Engineer: An arginine on a helix sits at the heart of this site, on a DUF1858 domain-containing protein from Eubacteriales. The binder is a nanobody, numbered sequentially along its chain.

Target: MTKEVIDMAKVTKDMLIGEIIGLDPQMPVVLMEGGMHCVGCPSSQAESLEEAAMVHGIEPDVLVARLNAYLDSVSK

Starting nanobody: QLQLVESGGGLVQAGGSLRLSCTASGSVLGEGWFRQGPGKEREFVAYIDLRLGSTYYADSVKGRFTISRDNAKNTLYLQMNSLKSEDTAVYYCAAEDAGPKYTVVWGKGTRVTVSS

A model of the two together, with the target as the first chain:
């Protein structure tokens, strides 16, 4: 019945880039720090994190960890 | 090219503790530990971001494992306490290269065996 807020804010690699950037105003910056330099491209925002990471040659599991570490740091 | 050297694996009894180390040869943006148990896919364990010091842990290790860094030595640590047989795996460190092109570099792995 009740879920922790962290689970609802948790990034998974099957989420769309457009959904991820909507989680926090700084998510585009965090994505760019993790190698995702073109988060404003329409095709990138319509792709899952895993698909976009593949296009950019980025390991998606590490990128997911970076994003979730950031979200944990600001969700207080 | 960024290189990672892991150490600290070994055989330990259930309930015991072990500390893994991973020394990086260059600047990193963040680092983490992953593991692959026998017959399983590689899974996330813990991550630390260098800029903010933010950490994130897999639910299966939260409260038992602690990720940390010694920035002067450019070395990542994983303190593993209250070890269980399911923690048996090859542990890999991974680092986000701070070079001109973003890449993720992986270590060769260090084996941890937890015996009952």
């Amino acid at each position: 019945m009740t879920k922790e807020v962290i689970d609802m804010a948790k990034v998974t690699k099957d989420m769309l880039i457009g959904e991820i950037i909507g989680l926090d105003p700084q998510m585009p910056v965090v994505l760019m720090e993790g190698g995702m330099h073109c988060v404003g491209c329409p095709s990138s925002q319509a792709e899952s994190l895993e698909e976009a990471a593949m296009v950019h040659g980025i390991e998606p599991d590490v990128l997911v960890a970076r994003l979730n570490a950031y979200l944990d740091s600001v969700s207080k | 090219q960024l290189q990672l050297v892991e150490s600290g694996g070994g055989l330990v009894q259930a309930g015991g503790s072990l500390r893994l180390s991973c020394t990086a040869s260059g600047s990193v943006l963040g680092e983490g530990w992953f593991r692959q148990g026998p017959g399983k896919e590689r899974e996330f364990v813990a991550y630390i971001d260098l800029r903010l010091g933010s950490t994130y842990y897999a639910d299966s290790v939260k409260g038992r494992f602690t990720i940390s860094r010694d920035n002067a030595k450019n070395t990542l640590y994983l303190q593993m306490n209250s070890l269980k047989s399911e923690d048996t795996a090859v542990y890999y460190c991974a680092a986000e290269d701070a070079g001109p092109k973003y890449t993720v570099v992986w270590g060769k792995g260090t084996r941890v065996t937890v015996s009952s």

Analyst: That is the target's Arg66, met by the binder's Tyr47, Asp49 and Glu96. All structures and binding effects here are computed predictions, not measurements. Each candidate adds mutations to the template, the best binder so far.

Engineer: Should I worry about threonine in place of Leu29 and leucine in place of Ser54?

Analyst: No, predicted binding improves, and this becomes the template. Leu29 only grazes the target, whereas Thr29 hydrogen-bonds to its Arg66. Leu54 extends serine's contact with target Ala69 to Tyr70 and Ser73, plausibly covering more helix. Either mutation could be responsible.

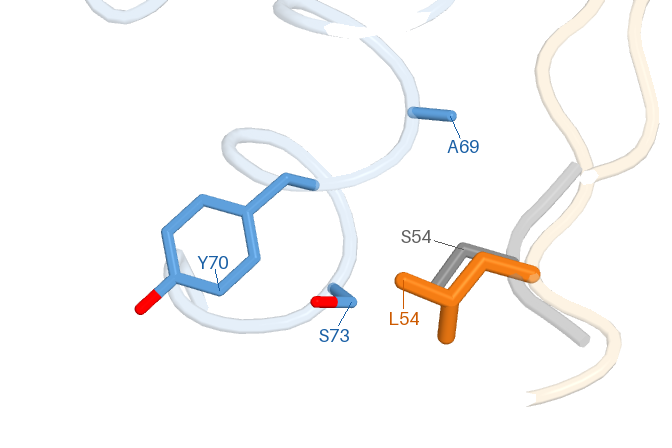
Leucine in place of Ser54, old side chain gray and new orange, with target Ala69, Tyr70 and Ser73 in blue. These views use one predicted model apiece and draw its polar contacts as dashes; the text counts only contacts that most of the models share.

Engineer: Is a candidate with valine in place of Tyr47 and glutamine in place of Asp49 stronger or weaker?

Analyst: Far weaker, by prediction, with no reliable placement. It gives up a ring lying against target Ala65, Arg66 and Ala69 and a charge paired with Arg66, which suggests those anchor the binder.

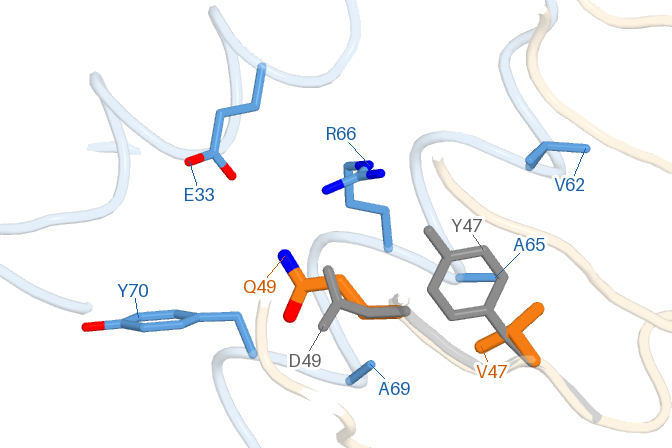
Valine in place of Tyr47 and glutamine in place of Asp49, laid onto the template's pose near target Ala65, Arg66 and Ala69.

Engineer: Describe the affinity change with phenylalanine in place of Tyr102 and threonine in place of Val104.

Analyst: Predicted affinity falls. Of tyrosine's target contacts, Gly34, Gly35 and Ile58, Phe102 keeps only Gly35. Thr104 gains hydrogen bonds to the target backbone, but it and binder Trp106 leave target Val62, perhaps a poor trade for nonpolar packing.

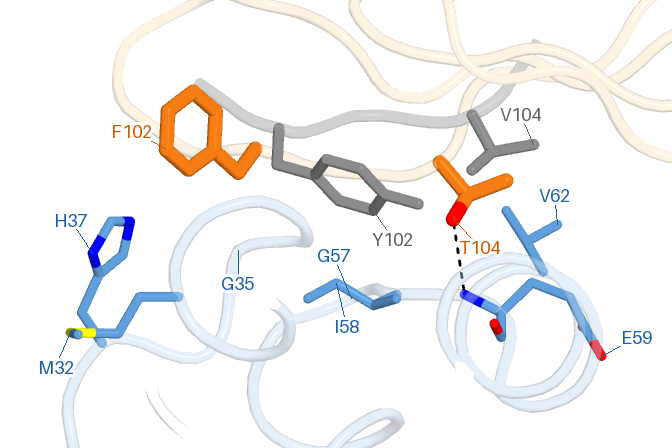
Phenylalanine in place of Tyr102 and threonine in place of Val104, near target Gly35, Ile58, Glu59 and Val62.

Engineer: Is the interaction reinforced by aspartate in place of Thr29 and arginine in place of Leu54?

Analyst: No, it is predicted to be badly undermined. Charges replace a neutral partner of target Arg66 and a nonpolar helix contact, but without a trustworthy pose the cause stays open.

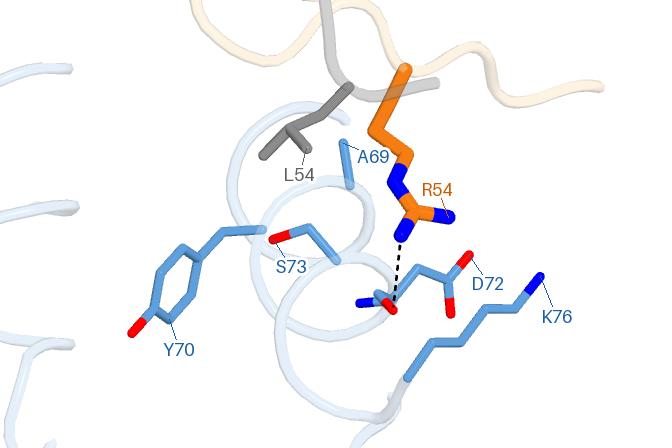
Arginine in place of Leu54, near target Ala69, Tyr70 and Ser73.

Engineer: Consider histidine in place of Tyr47, isoleucine in place of Arg51 and isoleucine in place of Val104. Do they raise, lower or preserve binding?

Analyst: They sharply lower predicted binding, and the docking becomes uncertain. Losing Tyr47's packing, or Arg51's salt bridge to target Glu33, may matter, though no mutation is isolated.

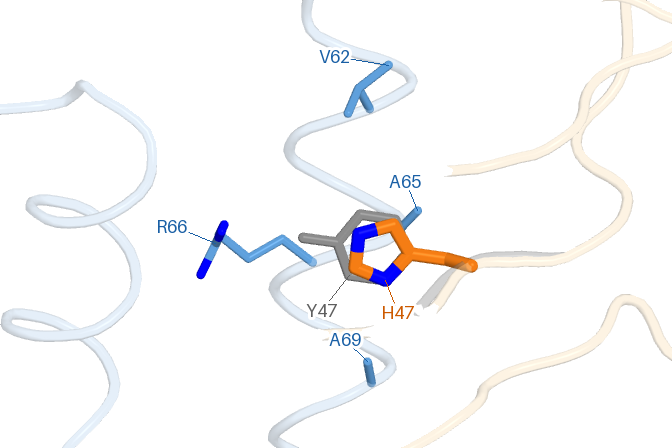
Histidine in place of Tyr47, laid onto the template's pose near target Ala65, Arg66 and Ala69.

Engineer: What are asparagine in place of Leu54, lysine in place of Thr55 and tryptophan in place of Tyr102 likely to do?

Analyst: Greatly diminish predicted binding. Asn54 loses target Tyr70 but hydrogen-bonds to Ser73, position 55 stays peripheral, and Trp102 keeps tyrosine's partners. These contacts hardly explain so large a drop.

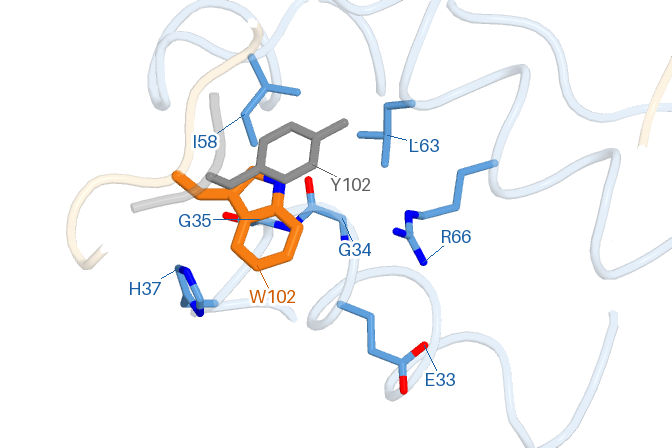
Tryptophan in place of Tyr102, near target Gly34, Gly35 and Ile58.

Engineer: Should I worry about serine in place of both Asp49 and Leu54?

Analyst: Yes, binding is predicted to worsen. Target Arg66 loses its salt bridge with Asp49 and its hydrogen bonds with Thr29, while Ser54 reaches only target Ala69. Serine seems to lack the charge for one job and the bulk for the other.

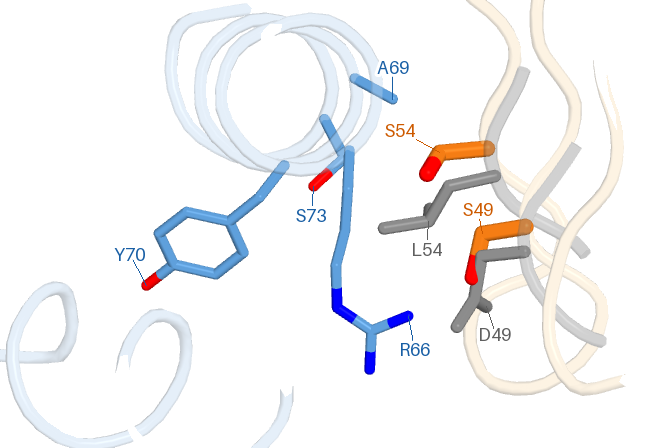
Serine in place of Asp49 and Leu54, near target Arg66, Ala69, Tyr70 and Ser73.

Engineer: Stronger or weaker with arginine in place of Leu52, glycine in place of Ala98 and glutamine in place of Tyr102?

Analyst: Stronger, by prediction, and this is the new template. Leu52 has no stable contact, whereas Arg52 lies against target Tyr70 and takes over Arg51's salt bridge to target Glu33. Gln102 trades target Ile58 for Glu33, and binder Pro100 gains a backbone hydrogen bond to target His37. Position 98 stays unengaged. The credit belongs to the set.

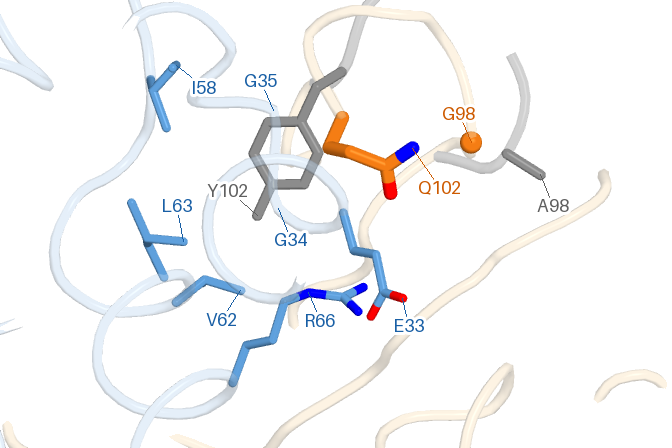
Glutamine in place of Tyr102 and glycine in place of Ala98, with target Glu33, Gly34 and Gly35.

Engineer: How does affinity change with aspartate in place of Glu96 and threonine in place of Lys101?

Analyst: Predicted affinity falls steeply. Asp96 still pairs with target Arg66 but loses Val62, and Thr101 gives up lysine's glancing contacts. Glutamate's extra carbon may let it pack and pair at once.

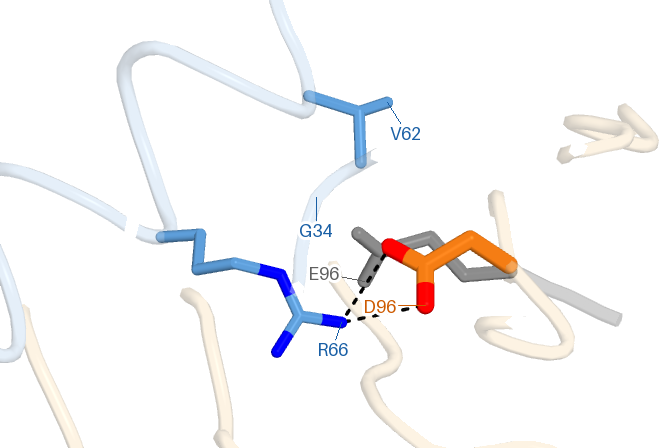
Aspartate in place of Glu96, near target Gly34, Val62 and Arg66.

Engineer: Is binding reinforced by serine in place of Leu54 and glycine in place of Lys101?

Analyst: No, it is expected to weaken. Ser54 loses target Ser73, and Gly101 no longer brushes the target. Neighboring Pro100 loses its bond to target His37, possibly because glycine loosens the loop.

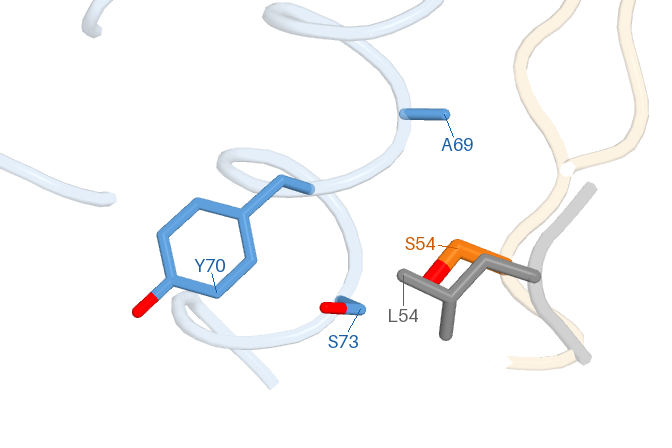
Serine in place of Leu54, near target Ala69, Tyr70 and Ser73.

Engineer: Consider leucine in place of both Arg52 and Ala94. Is binding raised, lowered or preserved?

Analyst: Greatly lowered in the prediction, with no dependable pose. Leu52 cannot form arginine's salt bridge to target Glu33. Yet earlier templates dock with Leu52, so added bulk at position 94, beside target Val62, may contribute.

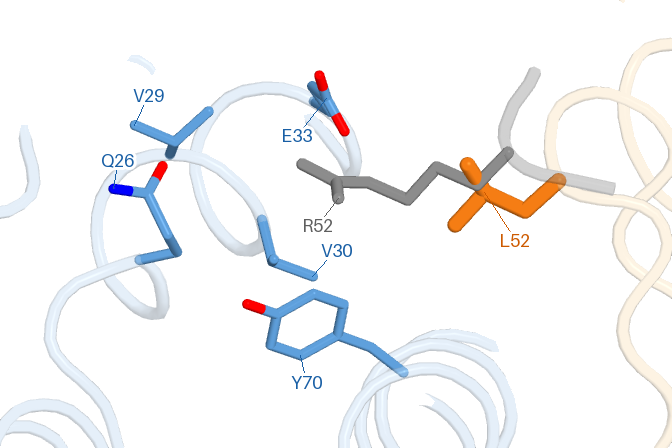
Leucine in place of Arg52, near target Val30, Glu33 and Tyr70.

Engineer: What are glutamine in place of Glu96 and isoleucine in place of Val104 likely to do?

Analyst: Diminish modelled binding severely. Gln96 leaves target Val62 for Gly34 and offers target Arg66 only a hydrogen bond. Ile104 keeps valine's partners, making the lost salt bridge and packing at position 96 the likelier cause.

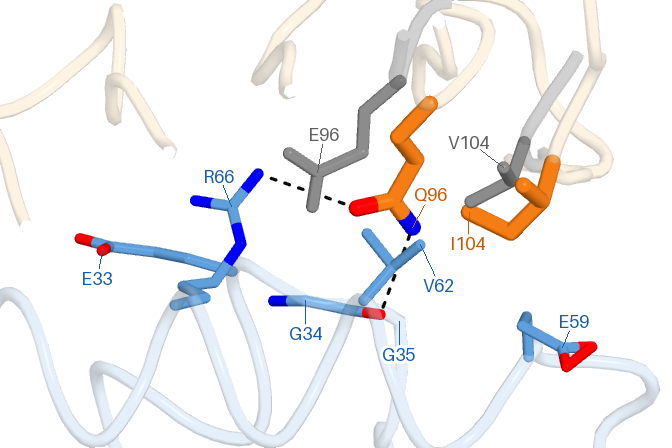
Glutamine in place of Glu96 and isoleucine in place of Val104, near target Gly34, Glu59, Val62 and Arg66.

Engineer: Should I worry about glutamate in place of Thr29 and tyrosine in place of Arg51?

Analyst: Yes, predicted binding is far worse. Position 29 still only skims the target, and Tyr51 loses arginine's faint touch on target Glu33. The harm may be indirect, since binder Asp49 loses its salt bridge to target Arg66.

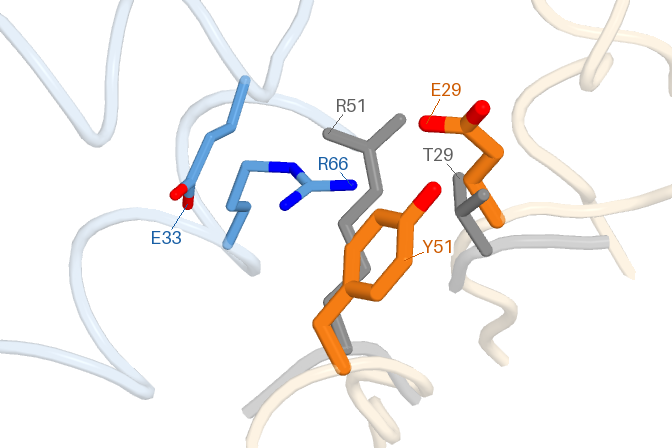
Glutamate in place of Thr29 and tyrosine in place of Arg51, near target Glu33 and Arg66.

Engineer: Is the candidate with lysine in place of Thr29 and isoleucine in place of Arg52 stronger or weaker?

Analyst: Much weaker, as modelled. Lys29 gains a hydrogen bond to the backbone of target Glu33, but Ile52 holds neither that residue nor target Tyr70. Arginine's reach and charge again look valuable.

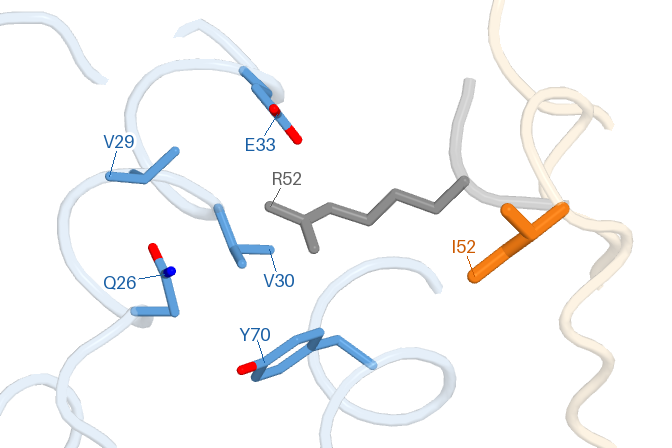
Isoleucine in place of Arg52, near target Val30, Glu33 and Tyr70.

Engineer: Describe the affinity change with threonine in place of both Val28 and Gly99.

Analyst: Predicted affinity rises, making this the template. Neither position holds the target before or after. Binder Thr29 regains a hydrogen bond to target Arg66, and Gln102 swaps packing against target Glu33 for a bond to its backbone. The loops may settle differently, but no direct contact explains the gain.

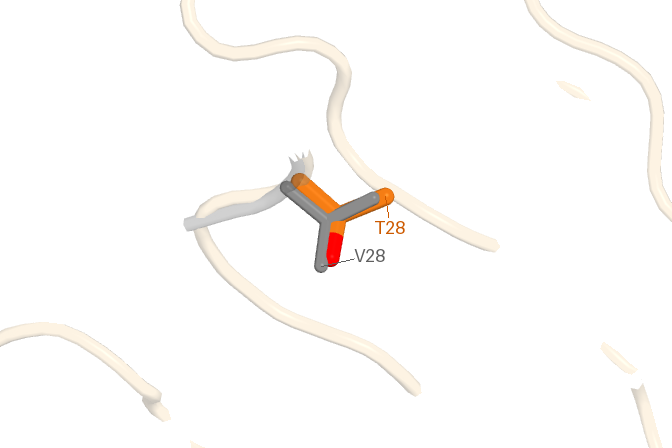
Threonine in place of Val28, with no target residue close enough to draw.

Engineer: Is the interaction reinforced by aspartate in place of Thr29 and tyrosine in place of Val104?

Analyst: No, predicted binding declines. Asp29 turns the hydrogen bond with target Arg66 into a salt bridge, and Tyr104 adds target Gly34 and Ile58. However, Arg66 loses its hydrogen bond with binder Tyr47 and has binder Arg51's like charge nearby, which may outweigh those gains.

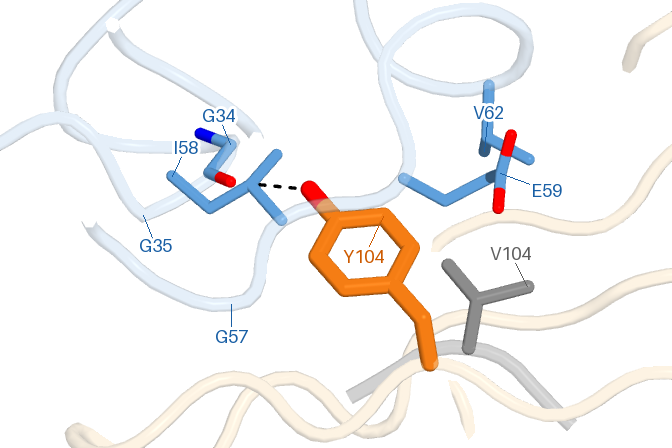
Tyrosine in place of Val104, near target Gly34, Ile58, Glu59 and Val62.

Engineer: Which candidate is best overall?

Analyst: The one carrying Thr28, Thr29, Arg52, Leu54, Gly98, Thr99 and Gln102. Its predicted binding is far better than the starting nanobody's, with a confidently modelled interface.

Final nanobody: QLQLVESGGGLVQAGGSLRLSCTASGSTTGEGWFRQGPGKEREFVAYIDLRRGLTYYADSVKGRFTISRDNAKNTLYLQMNSLKSEDTAVYYCAAEDGTPKQTVVWGKGTRVTVSS

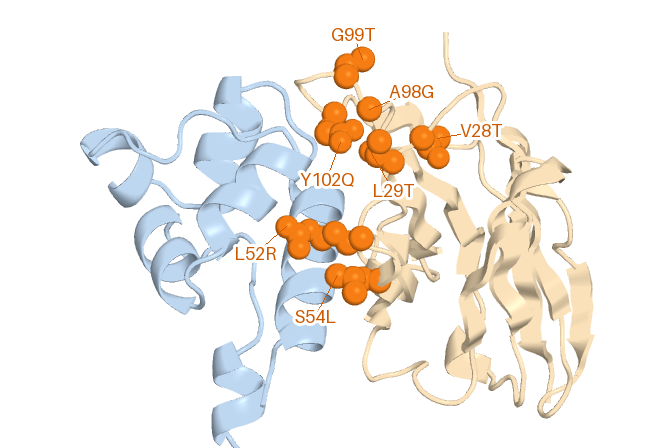
The final complex, target pale blue and binder pale orange, with side chains that differ from the start as orange spheres.

Engineer: What does this target want from a binder?

Analyst: The predictions favor surrounding target Arg66 with an aromatic Tyr47, acidic Asp49 and Glu96, and a small, neutral Thr29. They favor a long, positive Arg52 for target Glu33 and Tyr70, and a nonpolar Leu54 against target Ala69 and Ser73. Binder Phe34, Val104 and Trp106 cover target Val62, while binder Arg42 pairs with target Glu59 and Asp61.

They disfavor shortening or neutralizing the acids around Arg66, shrinking Tyr47, charging position 29, or making 52 nonpolar or 54 polar. Because the mutations come in groups, each preference is an inference, but new contacts seldom seem to repay disturbing the central ones.